Student: Which surface of the sensory transduction protein regX3, from Alphaproteobacteria, does this 70-residue minibinder cover?

The target sequence is MIVHIVEDDRAVADALYIVLGELGYLPTVYSDGETFLAEATVSAKDIVLLDLGLPGMSGVDVAHQLNSRASAPRIIAISGKTRAGLNRHLRDLPDMPLLRKPLSMEALAEAVA

The starting binder is PDITRQQVVDAVKRLAPRSTIRWVDDALVVVVFAPLTPRQHDRLHDQALRLARRAGGDRVVLYSSKLPGQ

Backbone model:
């Protein structure tokens, strides 16, 4: 099982990488949604930790594409917005865990478990 | 710069010994493997930021958590 980190802020991505590694996961990092979708090999057992605020192709668009697959992975969203502020953008997606920035590492550990 | 980037890492390590600290671009990444109260978090963040700026950095990304089981 791999945890795919899709986050454009390289320092935030590195912090997540460190934490997930210390928790015993196998993290990988992608700085944008287009590269992630084009290059990542994502199995149904994997987790995608997805920043919804990506530049270019938005995190919501990435989530839609992942969920259109016959065997979608678990998606854990990261956002600076509340769930209410995101509801318009999330209306056609299955419910998924949302971690708000600034991130709680306890909440992250619980969500990936 | 007033101090080296390695000197910043060393100084922050003394403030938070159970940590991983490294530079990513101009951000100092600090992950502390111990719980911090919100006051302790803000104090460490401010101390680390003052040090980082002396070495040409412009921000700190600080996370803390209990260590997972060893």
């Amino acid at each position: 099982m791999i945890v795919h980190i899709v986050e454009d802020d390289r320092a935030v991505a590195d912090a997540l990488y460190i934490v997930l590694g210390e928790l015993g996961y196998l993290p990988t990092v992608y700085s944008d949604g287009e590269t992630f979708l084009a290059e990542a090999t994502v199995s149904a057992k994997d987790i995608v930790l997805l920043d919804l605020g990506l530049p270019g192709m938005s995190g919501v668009d990435v989530a839609h594409q992942l969920n259109s697959r016959a065997s979608a992975p678990r998606i854990i969203a990261i956002s600076g917005k509340t769930r209410a502020g995101l509801n318009r953008h999330l209306r056609d997606l299955p419910d998924m865990p949302l971690l708000r920035k600034p991130l709680s590492m306890e909440a992250l550990a619980e969500a990936v478990a | 710069p007033d101090i080296t980037r390695q000197q910043v890492v060393d100084a922050v390590k003394r403030l938070a010994p159970r940590s991983t600290i490294r530079w990513v671009d101009d951000a100092l990444v600090v992950v502390v493997f111990a719980p911090l109260t919100p006051r302790q978090h803000d104090r460490l963040h401010d101390q680390a930021l003052r040090l980082a700026r002396r070495a040409g950095g412009d921000r700190v990304v600080l996370y803390s958590s209990k260590l997972p089981g060893q």

Tutor: A mostly helical patch. The binder's strands lie across the target's nonpolar Ala11, Val12, Ala15, Ile18, Val19, Leu103 and Met105, bordered by charged Asp9, Arg10, Asp14 and Glu22. All structures and binding effects here are computed estimates, untested by experiment. Each variant builds on the best design so far, the template.

Student: How does p.Ala27Gly/p.Val61Tyr/p.Ser65Gln fare?

Tutor: It is predicted to be severely damaging. In the template, Val61 rests on target Ala11 and Val12, and Ser65 on target Met105. Tyrosine may be too bulky there, but the variant has no reliable bound model to check.

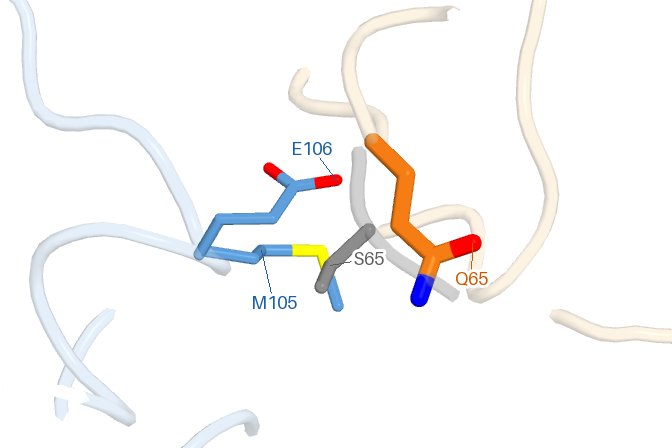
The p.Ser65Gln swap, with the old side chain gray, the new one orange, and target Met105 and Glu106 blue. The close-ups each come from a single predicted structure, whose polar contacts are dashed; only those that persist from model to model count as bonds in the text.

Student: And p.Arg22Met/p.Asp25Gln?

Tutor: Affinity is expected to fall sharply. Binder Arg22 and Asp25 form salt bridges with target Asp14 and Arg10, respectively. Neutral replacements cannot keep those pairings, which may be why no convincing complex emerges.

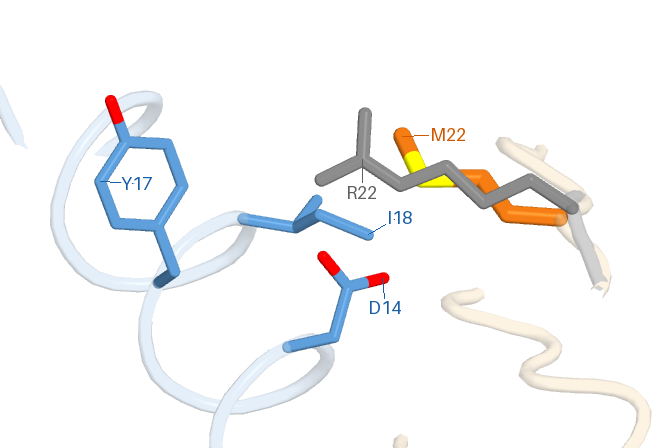
The p.Arg22Met swap overlaid on the template's pose, with target Asp14, Tyr17 and Ile18.

Student: What about p.Val24Leu/p.Ser64Gly?

Tutor: That gives a poorer predicted binder. Binder Val24 sits against target Arg10, Ala11 and Asp14, whereas leucine loses Ala11. Position 64 only grazes the target either way, so compact valine plausibly fits better at 24.

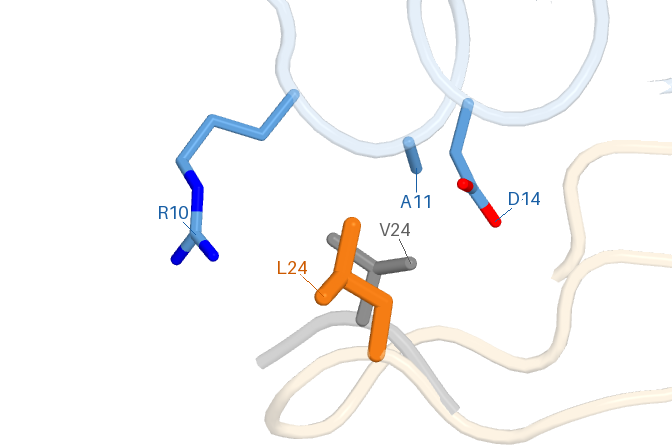
The p.Val24Leu swap beside target Arg10, Ala11 and Asp14.

Student: What happens with p.Arg22Lys/p.Asp25Pro/p.Ser64Gln?

Tutor: These swaps are expected to reduce affinity greatly. Lysine keeps the positive charge, but proline removes the partner of target Arg10 and may distort the binder's loop. The bound arrangement is too uncertain to confirm this.

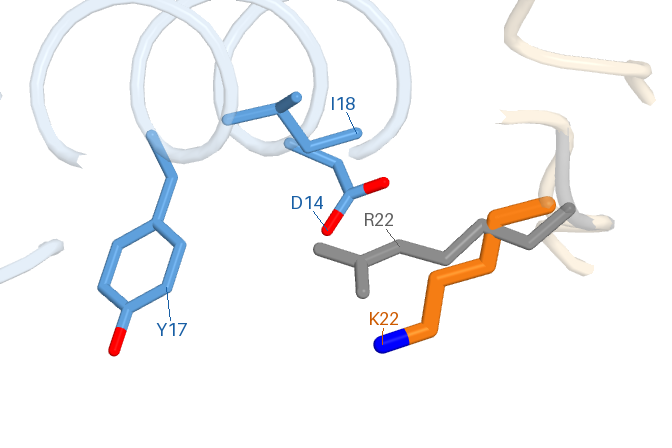
The p.Arg22Lys swap superimposed on the template, with target Asp14, Tyr17 and Ile18.

Student: And p.Arg22Trp/p.Phe33Glu?

Tutor: It is a far poorer predicted binder. Tryptophan still covers target Ile18, but offers Asp14 a hydrogen bond in place of a salt bridge. Where binder Phe33 leans on target Glu22, glutamate brings a like charge, probably adding repulsion.

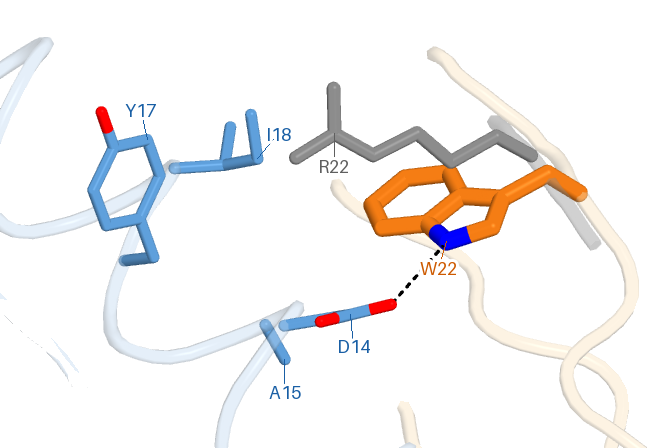
The p.Arg22Trp swap near target Asp14 and Ile18.

Student: What does p.Pro1Asn/p.Tyr63Phe/p.Ser64Gly do?

Tutor: It is predicted to be advantageous, and all three swaps enter the template. Binder Phe63 keeps tyrosine's contacts with target Ala15, Leu16 and Leu103 and trades Met105 for Val19, while binder Phe33 picks up Met105. Shedding the hydroxyl may suit this nonpolar patch. Position 1 makes no lasting contact and 64 very little, though no swap is isolated.

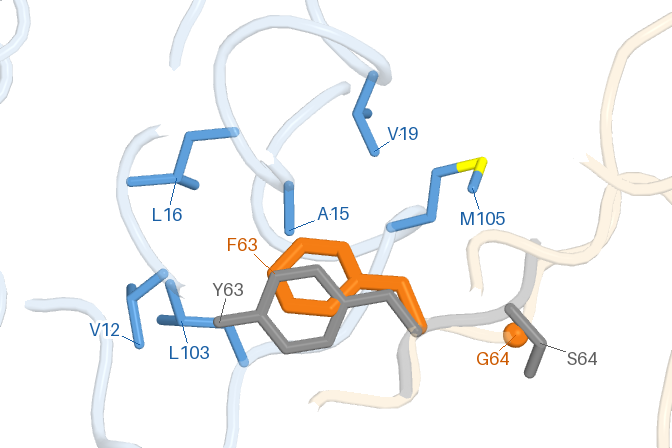
The p.Tyr63Phe/p.Ser64Gly swaps among target Ala15, Leu16, Val19, Leu103 and Met105.

Student: How about p.Val31Trp/p.Val32Glu/p.Arg59Lys?

Tutor: The combination is predicted to be highly damaging. Binder Val31 nestles against target Ala15, Ile18 and Val19, where tryptophan may not fit. Glutamate adds charge near target Met105, and lysine alters the partner of target Asp9. Without a trustworthy complex, the cause stays open.

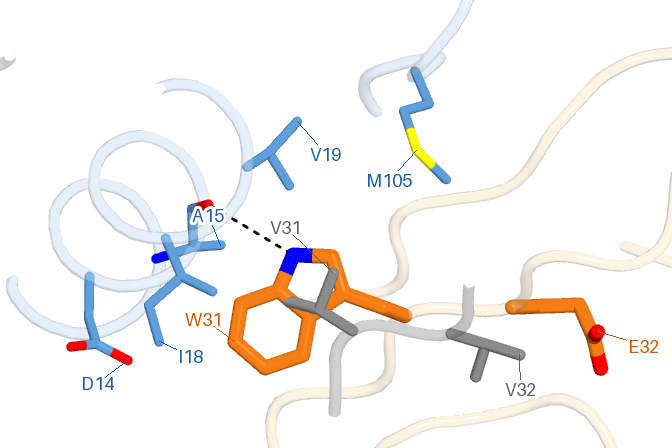
The p.Val31Trp/p.Val32Glu swaps with target Ala15, Ile18, Val19 and Met105.

Student: And p.Thr20Val/p.Arg22Leu/p.Ala27Arg?

Tutor: Expected affinity drops steeply, and the binder cannot be placed reliably. Valine resembles the threonine touching target Ile18, but leucine cannot pair with Asp14, and arginine may crowd target Ala11.

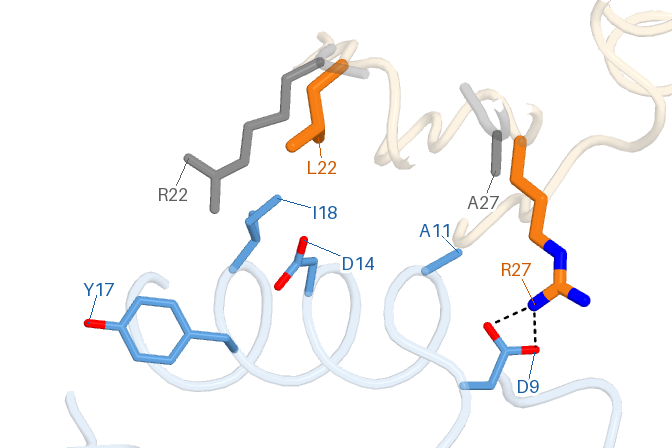
The p.Arg22Leu/p.Ala27Arg swaps near target Ala11, Asp14 and Ile18.

Student: What comes of p.Asp25Glu/p.Phe33Lys?

Tutor: A poorer predicted binder results. Glutamate preserves the bridge to target Arg10, but lysine only brushes target Glu22 and leaves Met105. Losing the ring's packing seems the likelier cost.

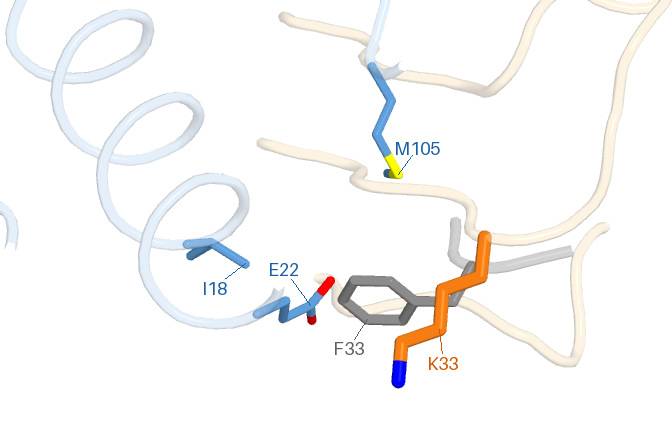
The p.Phe33Lys swap beside target Ile18, Glu22 and Met105.

Student: And p.Val29Leu/p.Arg59Met?

Tutor: This pair is expected to reduce affinity substantially. Leucine keeps target Ala15 but shifts from Ala11 to Asp14, and methionine gives up the salt bridge to target Asp9. A new backbone hydrogen bond between binder Gly64 and target Met105 apparently cannot compensate.

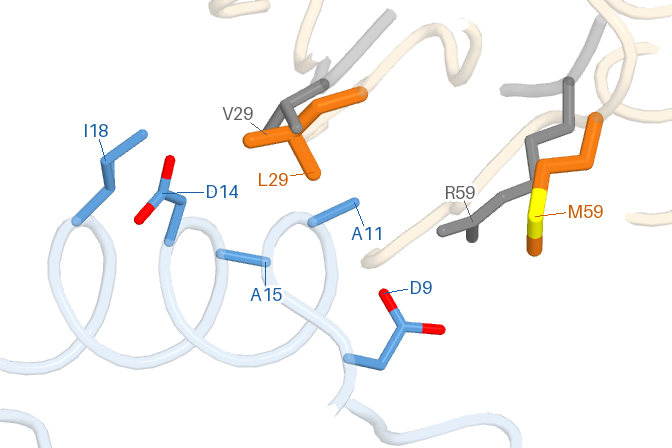
The p.Val29Leu/p.Arg59Met swaps with target Asp9, Ala11, Asp14 and Ala15.

Student: How does p.Thr20Trp/p.Asp25Ser compare?

Tutor: It is predicted to be very damaging. Tryptophan still meets target Ile18, but binder Arg22 and Val31 lose that residue, perhaps displaced by the ring. Arg22 also loses its bridge to target Asp14, and serine lets go of target Arg10.

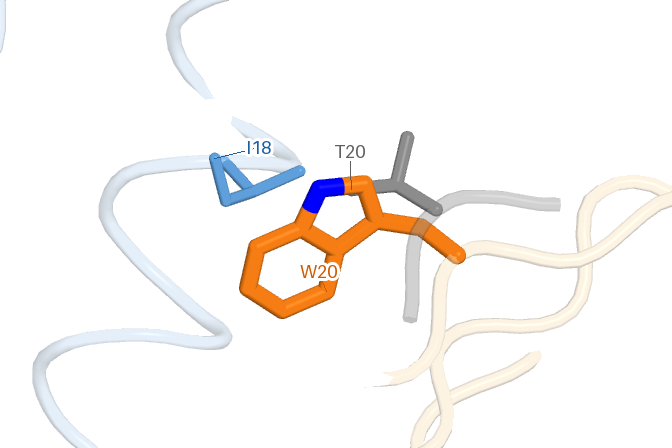
The p.Thr20Trp swap next to target Ile18.

Student: What about p.Asp25Gly/p.Phe33Tyr/p.Val61Ile?

Tutor: That is a much poorer predicted binder. Glycine removes the bridge to target Arg10, plausibly the main cost. Tyrosine keeps target Glu22 but loses Met105, isoleucine stays on Ala11, and binder Val31 slips off target Ala15.

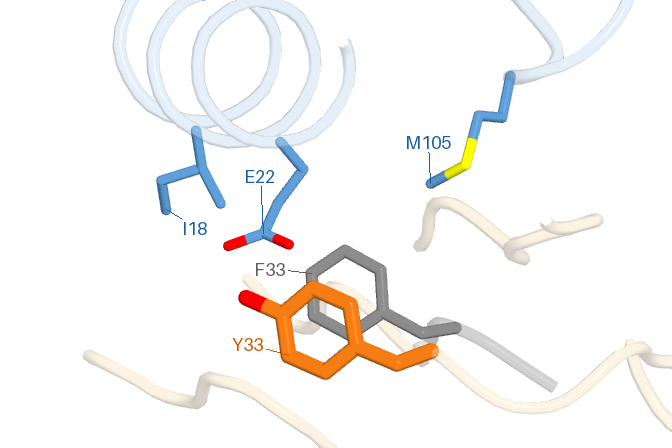
The p.Phe33Tyr swap with target Ile18, Glu22 and Met105.

Student: And p.Val8Ala/p.Ser65Ile?

Tutor: These are expected to enhance affinity, and both join the template. Binder Ser65 hydrogen-bonds to target Glu106, whereas isoleucine lies against Val19, Met105 and Glu106, probably burying more nonpolar surface. Binder Phe33, Leu67 and Pro68 gain target Ile18, Glu22 and Leu23, respectively, although Phe33 leaves Met105 and binder Phe63 leaves Leu16 and Val19. Position 8, in the binder's helix, makes no stable contact.

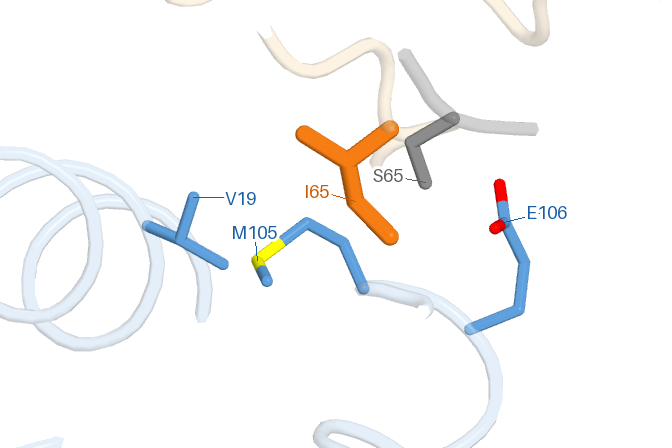
The p.Ser65Ile swap among target Val19, Met105 and Glu106.

Student: What follows from p.Ile65Ser/p.Lys66Thr/p.Pro68Trp?

Tutor: The set is predicted to be damaging. Serine retains only target Met105, and threonine loses a glancing touch on Glu106. Tryptophan keeps target Leu23 and adds Met105, seemingly too little to replace isoleucine's packing.

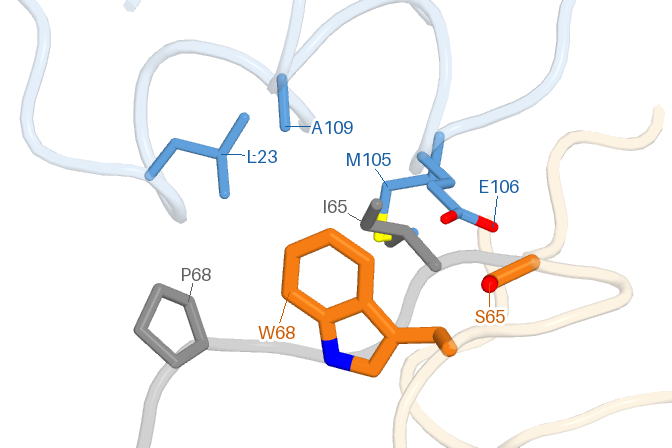
The p.Ile65Ser/p.Pro68Trp swaps, with the template overlaid on the variant's pose, near target Leu23, Met105 and Glu106.

Student: And p.Asp25Gln/p.Phe63Lys?

Tutor: A large loss of affinity is expected, with no dependable model of the complex. Glutamine lacks the charge that pairs with target Arg10, and lysine would presumably bury a charge against target Ala15, Leu103 and Met105.

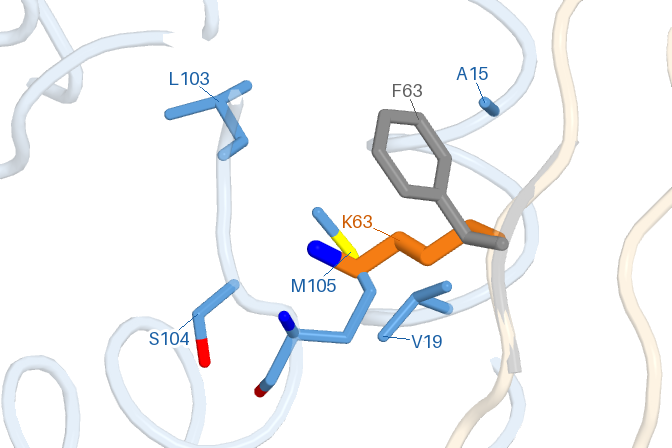
The p.Phe63Lys swap laid onto the template's pose, with target Ala15, Leu103 and Met105.

Student: How about p.Arg22Tyr/p.Phe63Met/p.Leu67Lys?

Tutor: It makes a far poorer predicted binder. Tyrosine touches target Asp14 without a salt bridge, and methionine trades target Leu103 for Leu16 and Val19. Binder Thr20 and Phe33 also lose target Ile18. Lysine's new bridge to target Glu22 seems unable to offset all this.

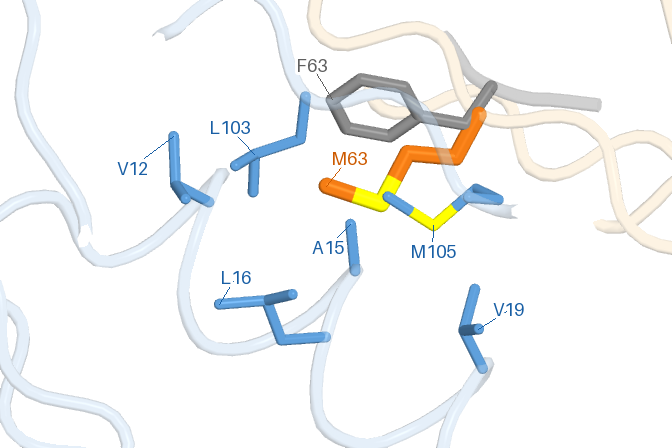
The p.Phe63Met swap among target Ala15, Leu16, Val19, Leu103 and Met105.

Student: And p.Gln7Glu/p.Ile65Ala/p.Leu67Pro?

Tutor: Together they are predicted to be strongly damaging. Alanine scarcely reaches target Met105, proline loses Glu22, and binder Pro68 comes off target Leu23. Position 7 has no lasting contact, so lost packing along this edge is the likely cause.

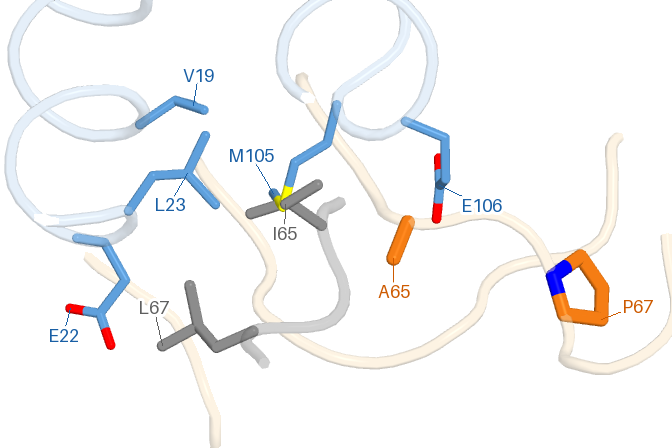
The p.Ile65Ala/p.Leu67Pro swaps with target Val19, Glu22, Leu23, Met105 and Glu106.

Student: Which design is best overall?

Tutor: The one carrying p.Pro1Asn/p.Val8Ala/p.Tyr63Phe/p.Ser64Gly/p.Ser65Ile. It is a far better predicted binder than the start, with a confidently modeled interface.

Its sequence is NDITRQQAVDAVKRLAPRSTIRWVDDALVVVVFAPLTPRQHDRLHDQALRLARRAGGDRVVLFGIKLPGQ

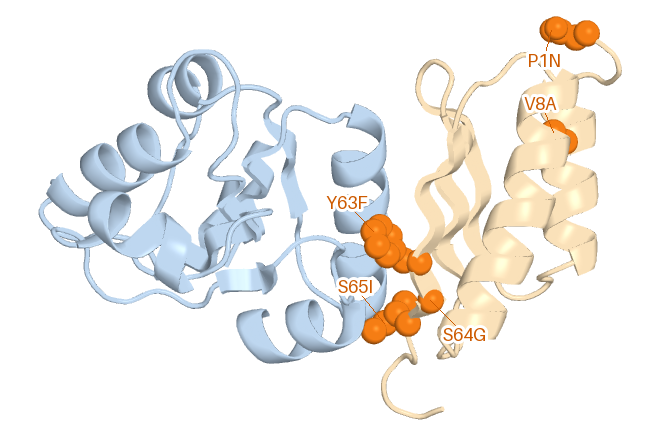
The final complex, with the target pale blue, the binder pale orange, and side chains that differ from the start as orange spheres.

Student: So what does this target want from a binder?

Tutor: The predictions favor a snug nonpolar center with complementary charges around it. Binder valines 24, 29, 31 and 61 cover the target helix around Ala11 and Ala15, and Thr20 meets target Ile18. Phenylalanine suits position 63, against target Ala15, Leu103 and Met105, and position 33, against Ile18 and Glu22. Isoleucine at 65 spans target Val19 and Met105, with binder Leu67 and Pro68 extending the packing. At the rim, binder Arg22, Asp25 and Arg59 pair with target Asp14, Arg10 and Asp9, respectively.

The predictions disfavor neutralizing those charges, enlarging the valines, putting charge at 33 or 63, and shrinking 65. Because the swaps come in groups, each single-position preference remains an inference.